The binder covers a mostly helical stretch of MazG nucleotide pyrophosphohydrolase, where exposed leucines lie among charged and polar side chains, and reaches a tyrosine in the adjoining loop. It is an 82-residue minibinder that meets this surface with its first and third helices.

Target sequence: MSRVSEFNDEYGLELDPERRMLDLESETGELAKELLEASDYGTREVETTPELVAEFGDVYYALLSLAAECGIDPEGSLEASLAKYRERLDASGSAGSS

Starting binder: MSEREKLIDEIFEKRRQLYDVAELMIEQGDTDPNSELGKKGEELKAELRRLLKQLPDGYAKRITSAAVQGQISFFDRWLRRR

Here is the predicted structure of the unmutated complex.
Amino acid sequence: MSRVSEFNDEYGLELDPERRMLDLESETGELAKELLEASDYGTREVETTPELVAEFGDVYYALLSLAAECGIDPEGSLEASLAKYRERLDASGSAGSS
Amino acid sequence: MSEREKLIDEIFEKRRQLYDVAELMIEQGDTDPNSELGKKGEELKAELRRLLKQLPDGYAKRITSAAVQGQISFFDRWLRRR
Repeated sequence: MSRVSEFNDEYGLELDPERRMLDLESETGELAKELLEASDYGTREVETTPELVAEFGDVYYALLSLAAECGIDPEGSLEASLAKYRERLDASGSAGSS
Repeated sequence: MSEREKLIDEIFEKRRQLYDVAELMIEQGDTDPNSELGKKGEELKAELRRLLKQLPDGYAKRITSAAVQGQISFFDRWLRRR
């Protein structure tokens, strides 16, 4: 059981996957707003603000909570994706060339 | 705060309100777009689209639109049970 699953169980925060996805969607929108503010609405390079870091944590929690409700192993899923991306890059060369 | 920044703040506030409506509808098992909550959600969607049209084209509009469209799409799919 992941730390997020343990946290949700301890505090009675279990939700079905649809509600977890709604939360994740909401948090990714808030992250987008923090990126707008961290870049002064696109007039400069993004600066890592405390607010951006905090919202990243909220997105991560929401994603891991969804994974827990769906029985997904996040580390295994990530490793599979990285292996897929590595294979694609190797076939096309470094950063998109052979 | 510029007029554009105030508009973006209003858009994100109404987006949050749409999230709140969706959460209550899910909690109550309400999938009827003509219920009290369903009508509120439809009003928020229309207002969000209207406000987005007022943003000048560019980076901020693209990011804001993406965030709004994600919430609208989730709301629509829940209520239409597709």

All structures and binding changes here are computed, reflecting how a model rates each variant's interface, and none is measured. Each step makes substitutions in the working design, the best binder so far, and is compared with it.

## Step 1: Positions 12 and 15

F12Y and R15V, both in helix 1, are predicted to impair binding. Originally F12 rests against the target's K33 and L36, while R15 hydrogen-bonds to the target backbone at E25 and S26. A valine side chain cannot make those bonds, a plausible cost, but the variant cannot be placed reliably and the tyrosine may also contribute.

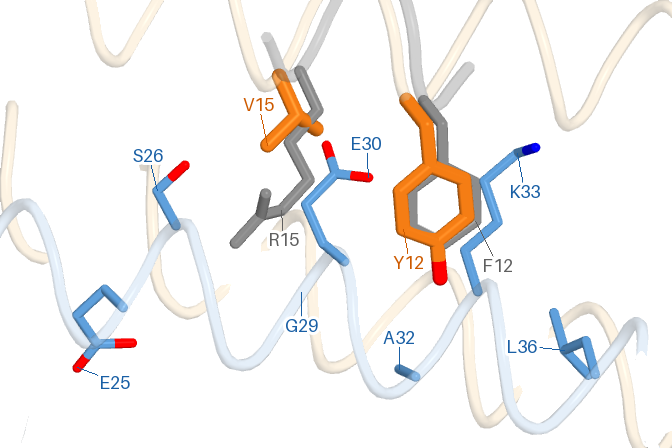
F12Y and R15V, with old side chains in gray, new ones in orange and target residues, including E25, S26, K33 and L36, in blue. Only one of the repeated predictions is pictured each time, with dashes for its possible hydrogen bonds; a bond that most other predictions lack is treated as absent in the text.

## Step 2: Positions 59 and 67

With Y59W and A67V in helix 3, computed binding goes down. Y59 lies against the target's L36, Y41 and G42, and A67 grazes its G29 and A32. Both replacements are bulkier and may crowd the interface, though the new binding position is too uncertain to show this.

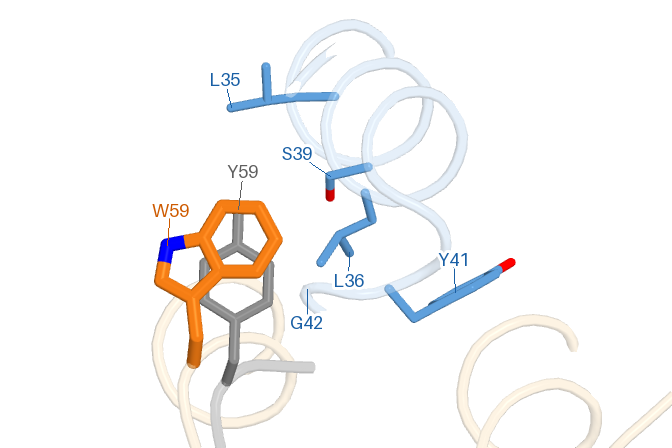
Y59W beside the target's L36, Y41 and G42.

## Step 3: Position 74

The predicted effect of F74M alone is negative. In helix 3, F74 covers the target's M21 and L22. Methionine is also hydrophobic, but it is flexible and lacks a flat ring. No dependable arrangement emerges for the variant, so a preference for a ring here is an inference.

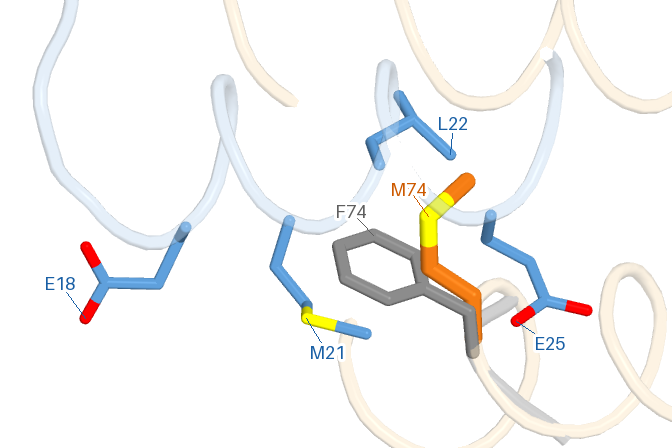
F74M, overlaid on the earlier design's pose, near the target's M21 and L22.

## Step 4: Positions 8 and 67

I8A with A67K is predicted to impair binding severely. I8, in helix 1, contacts the target's Y41, and alanine offers that ring much less surface. Lysine brings a long, charged chain opposite the target's G29 and A32, where room may be scarce. Either could be responsible, as the model settles on no reliable complex.

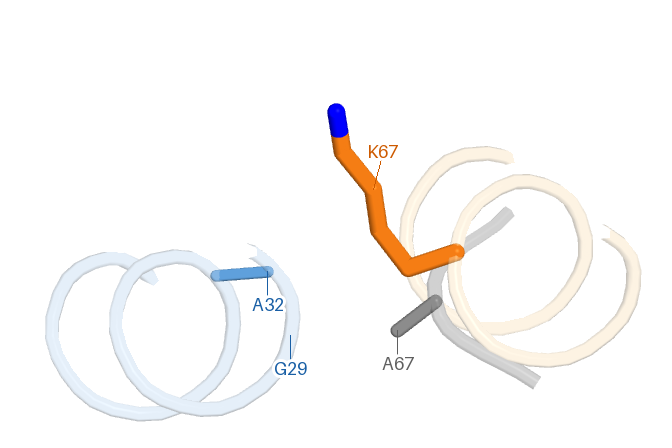
A67K, superimposed on the earlier design's pose, opposite the target's G29 and A32.

## Step 5: Positions 5 and 74

E5R and F74W leave computed binding about the same. In helix 1, arginine removes a negative charge near the target's D40 and still touches its Y41. Tryptophan keeps the contacts with target M21 and L22, reaches E25 and hydrogen-bonds to the backbone of E18. Another aromatic ring seems acceptable here, but these apparent gains bring no net advantage and the pair is not kept.

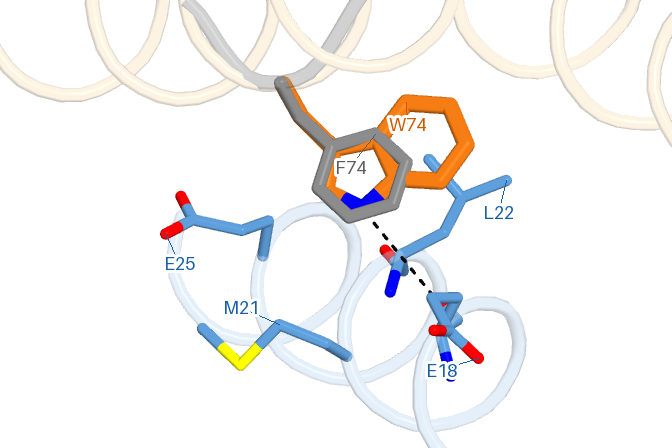
F74W among the target's E18, M21, L22 and E25.

## Step 6: Positions 15 and 63

Computed binding falls with R15Q and I63R. Glutamine is shorter than the arginine that reaches the target backbone at E25 and S26. In helix 3, I63R puts a charge where isoleucine meets the target's nonpolar A32 and L36. Both are plausible costs, although the variant's own contacts are uncertain.

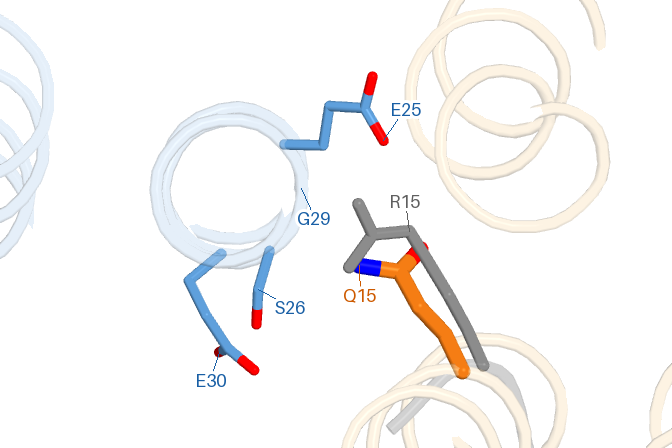
R15Q facing the target's E25, S26, G29 and E30.

## Step 7: Positions 4 and 60

The predicted effect of R4Q with A60S is neutral. Near the start of helix 1, R4 only brushes the target's Y41, and glutamine makes no consistent contact. In helix 3, serine adds a hydrogen bond to the backbone of that same tyrosine, which may do little more than replace a bond to water. The starting binder remains the working design.

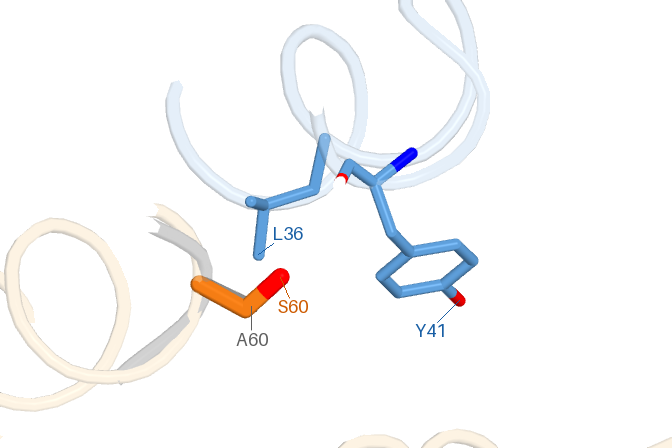
A60S next to the target's L36 and Y41.

## Step 8: Position 23

E23A, in helix 1, is predicted to improve binding. The binder's glutamate sits close to the target's D23, pairing two negative charges. Alanine removes that pairing and touches the target's R19. Its neighbors gain too: binder Y19 now hydrogen-bonds to target R19 and lies against D23, while binder I26 reaches target L22. Relief of repulsion probably lets this region fit more closely, and E23A enters the working design.

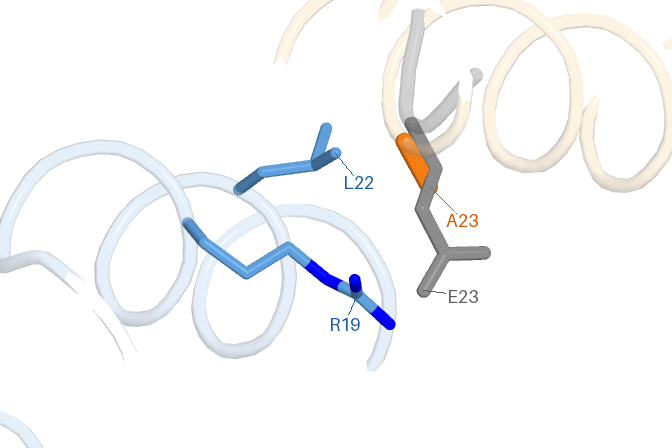
E23A near the target's R19 and L22.

## Step 9: Positions 19 and 60

Y19F and A60S together lower computed binding. In helix 1, phenylalanine preserves the ring's contacts with the target's L22, D23 and S26, but without a hydroxyl it loses the hydrogen bonds to target R19 and D23. Serine this time only skims the target's L36 and Y41. The missing hydroxyl is the likelier cause, since A60S was part of a neutral pair earlier, though Y19F is not tested alone.

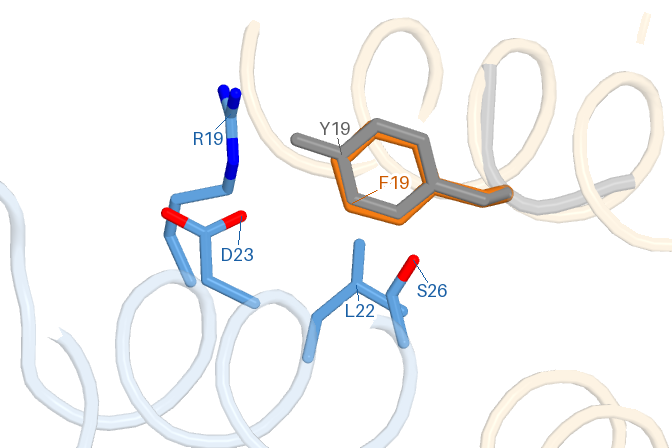
Y19F with the target's R19, L22, D23 and S26.

## Step 10: Positions 59 and 74

For Y59N with F74I, the predicted effect is strongly negative. Asparagine makes no lasting contact where tyrosine covered the target's L36, Y41 and G42. Isoleucine still meets target M21 and L22 and adds E25. Among other shifts, binder I26 loses target R19. Removing aromatic rings at both ends of the helix 3 contact surface probably costs too much packing.

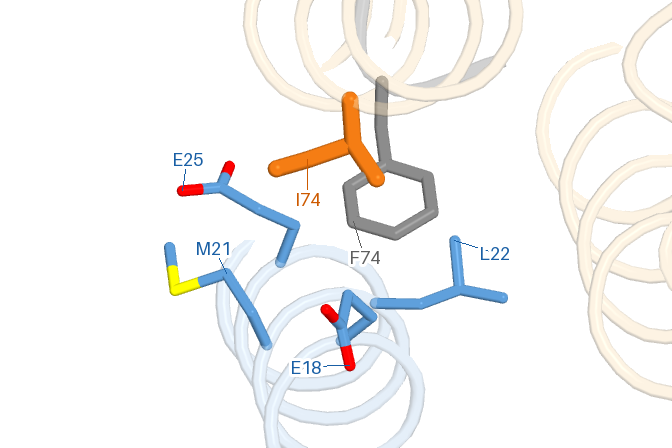
F74I beside the target's M21, L22 and E25.

## Step 11: Positions 22 and 26

Computed binding goes up with A22T and I26M in helix 1. Threonine rests on the target's L22, as alanine did. The longer methionine retains isoleucine's contacts with target R19 and L22 and extends to E18, which binder F74 now touches too. Broader coverage of this end of the target helix may explain the gain, and both substitutions join E23A in the working design.

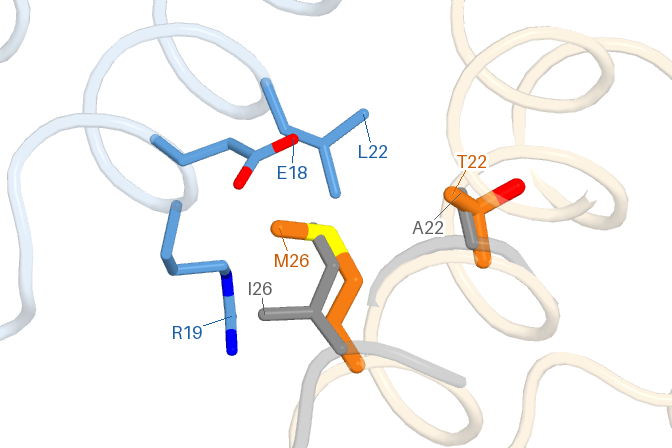
I26M and A22T against the target's E18, R19 and L22.

## Step 12: Positions 9 and 71

D9L and Q71F are predicted to impair binding greatly. In helix 1, D9 forms a salt bridge with the target's K33, which leucine cannot replace. In helix 3, phenylalanine turns glutamine's glancing contacts with target L22, E25 and S26 into fuller packing, while elsewhere binder R4 slips off target Y41. The lost bridge may outweigh the added surface, or the rigid ring may itself fit poorly.

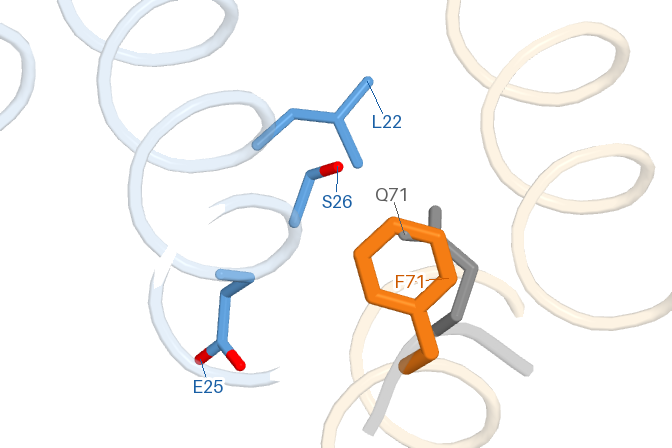
Q71F over the target's L22, E25 and S26.

## Step 13: Positions 9 and 60

D9R with A60G has a negative predicted effect. Aspartate attracts the target's K33 but lies near its acidic E37, and arginine trades the K33 salt bridge for one with E37. Glycine gives up a faint contact with target Y41 and generally makes helices less stable. The original bridge may be the more useful, but the glycine could also account for the decline.

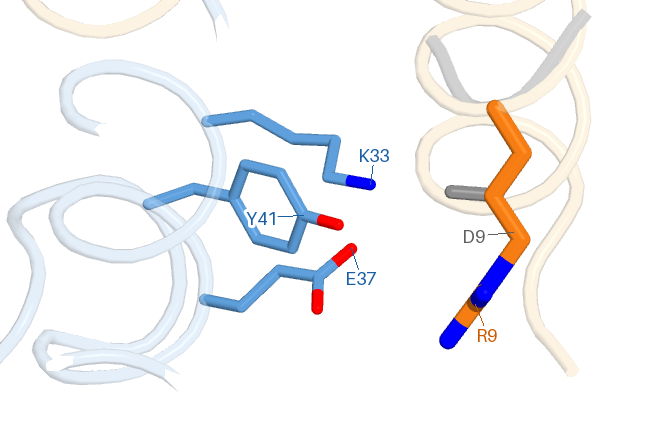
D9R near the target's K33, E37 and Y41.

## Step 14: Position 4

R4F makes no appreciable difference to computed binding. In the current working design, R4 leans on the target's Y41, and phenylalanine does the same. This position at the edge of the interface seems to tolerate quite different side chains, and arginine stays.

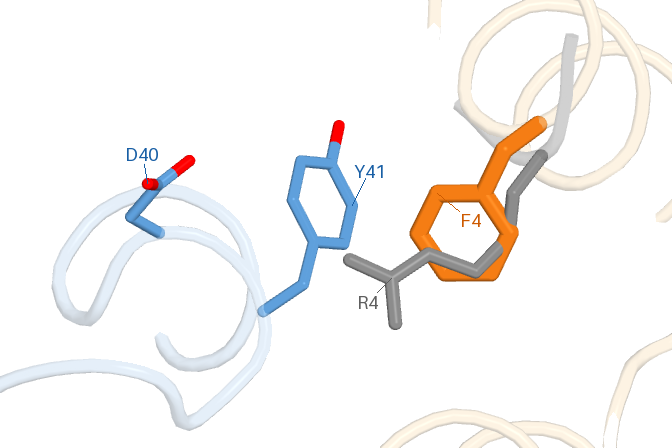
R4F by the target's D40 and Y41.

## Step 15: Positions 5 and 70

Computed binding drops sharply with E5Y and G70L. Tyrosine replaces the repulsion with target D40 by a hydrogen bond and still contacts Y41. In helix 3, leucine only grazes the target's E25 and T28. Elsewhere, binder R77 gains a salt bridge with target E25, binder F74 exchanges target E18 for E25, and binder R4 loses target Y41. These mixed changes do not explain so large a drop.

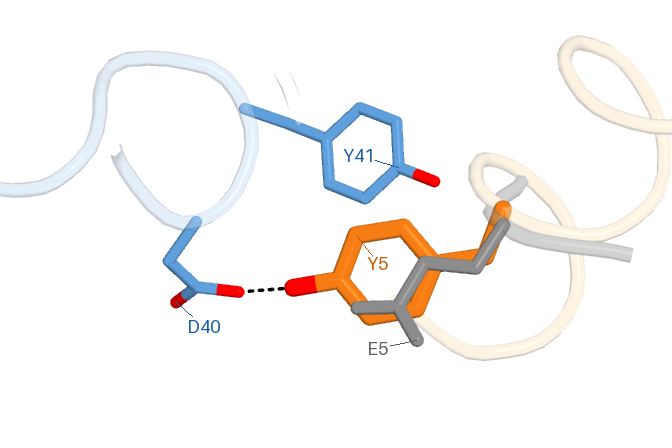
E5Y alongside the target's D40 and Y41.

## Step 16: Positions 64 and 71

The predicted effect of T64E and Q71R, both in helix 3, is strongly negative. The original residues make only light contact, T64 with the target's L36 and Q71 with its L22, E25 and S26. Placing charges beside these leucines may be costly, but without a trustworthy model of the complex that remains a guess.

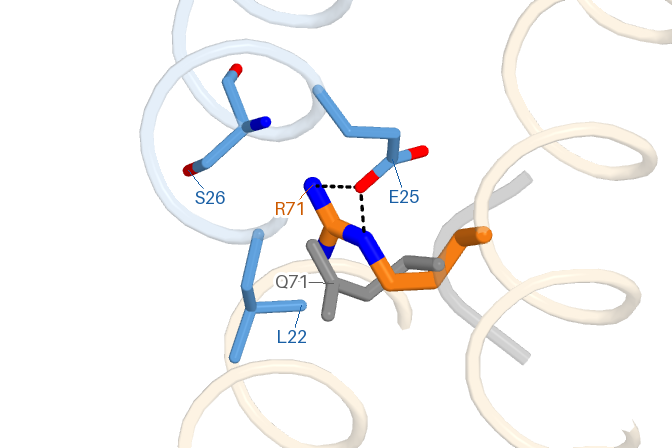
Q71R opposite the target's L22, E25 and S26.

## Step 17: Positions 5 and 23

E5D with A23N is predicted to impair binding. The shorter aspartate keeps contact with the target's Y41 and is no longer close to its D40. Asparagine hydrogen-bonds to target R19 and touches L22, but binder Y19 loses its own bond to R19 and its packing against target D23. Binder R15 also stops packing against target S26. A larger residue at position 23 may disturb its neighbors, which would fit the gain from E23A.

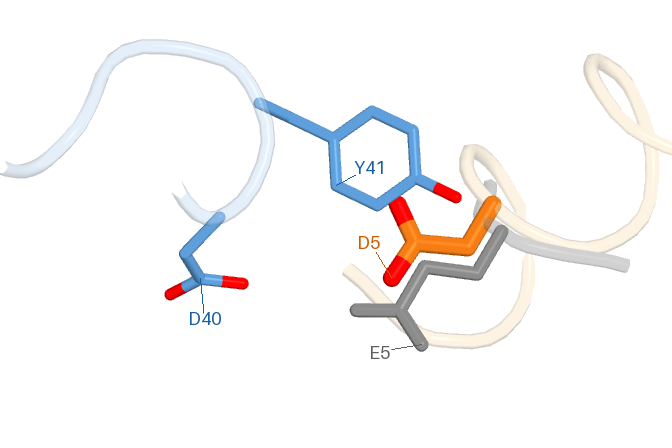
E5D next to the target's D40 and Y41.

## Step 18: Positions 70 and 71

With G70R and Q71M, computed binding goes up. Glycine scarcely reaches the target's E25, whereas arginine lies along it and forms a salt bridge. Methionine settles against target L22, E25 and S26, which glutamine only brushed. Charge pairing and flexible nonpolar packing apparently outweigh the packing lost between binder R15 and target S26, and between binder F74 and target E18. Both substitutions are kept, with their separate contributions unknown.

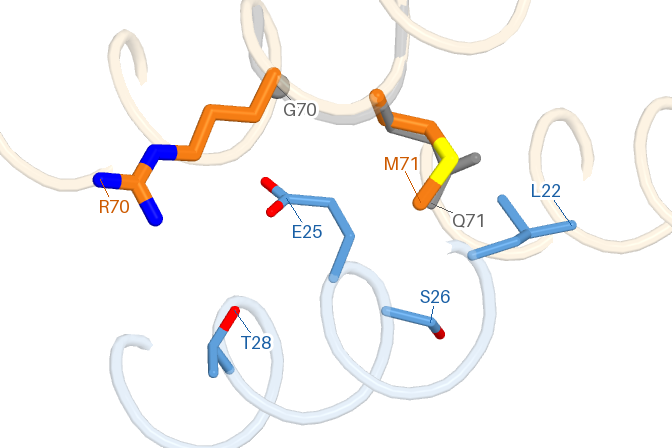
Q71M and G70R with the target's L22, E25, S26 and T28.

## What the target wants from a binder

The best design overall carries A22T, E23A, I26M, G70R and Q71M. It is predicted to bind far better than the starting binder, and its interface is modelled with confidence.

Final binder: MSEREKLIDEIFEKRRQLYDVTALMMEQGDTDPNSELGKKGEELKAELRRLLKQLPDGYAKRITSAAVQRMISFFDRWLRRR

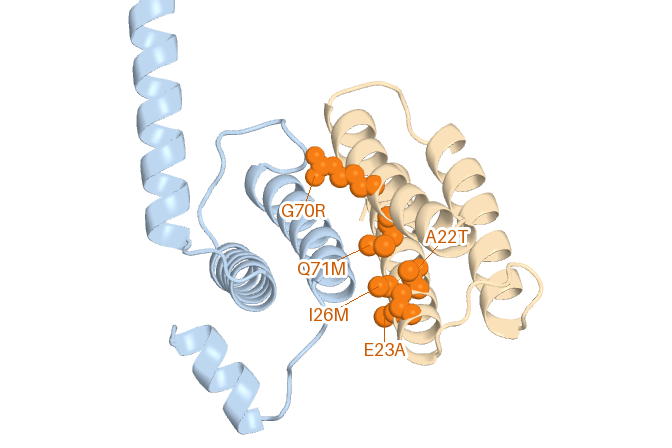
The whole final complex, with the target in pale blue, the binder in pale orange and the side chains that differ from the start as orange spheres.

The predictions favor surrounding the target's L22 with largely nonpolar surface, supplied by the binder's Y19, T22, M26, M71 and an aromatic ring at position 74. Tyrosine suits position 19 because its hydroxyl also bonds to the target's R19 and D23. Beside it, position 23 does best small and uncharged, the only gain traced to a single substitution.

Along the target helix, the favored polar partners are the binder's R70 for the E25 side chain, R15 for the backbone at E25 and S26, and D9 for K33. In the final model, binder R81 also reaches from a loop to pair with target E18. Around the target's L36 and Y41, the predictions support keeping the binder's large hydrophobic I8, F12, Y59 and I63, though each is changed only as part of a pair. Position 4 appears permissive.

The predictions argue against an acid facing the target's D23 and, less directly, against extra bulk at binder position 67 or charges at 63, 64 and 71, beside the target's leucines. An added hydrogen bond or salt bridge does not guarantee better computed binding, especially when established contacts are lost along the way.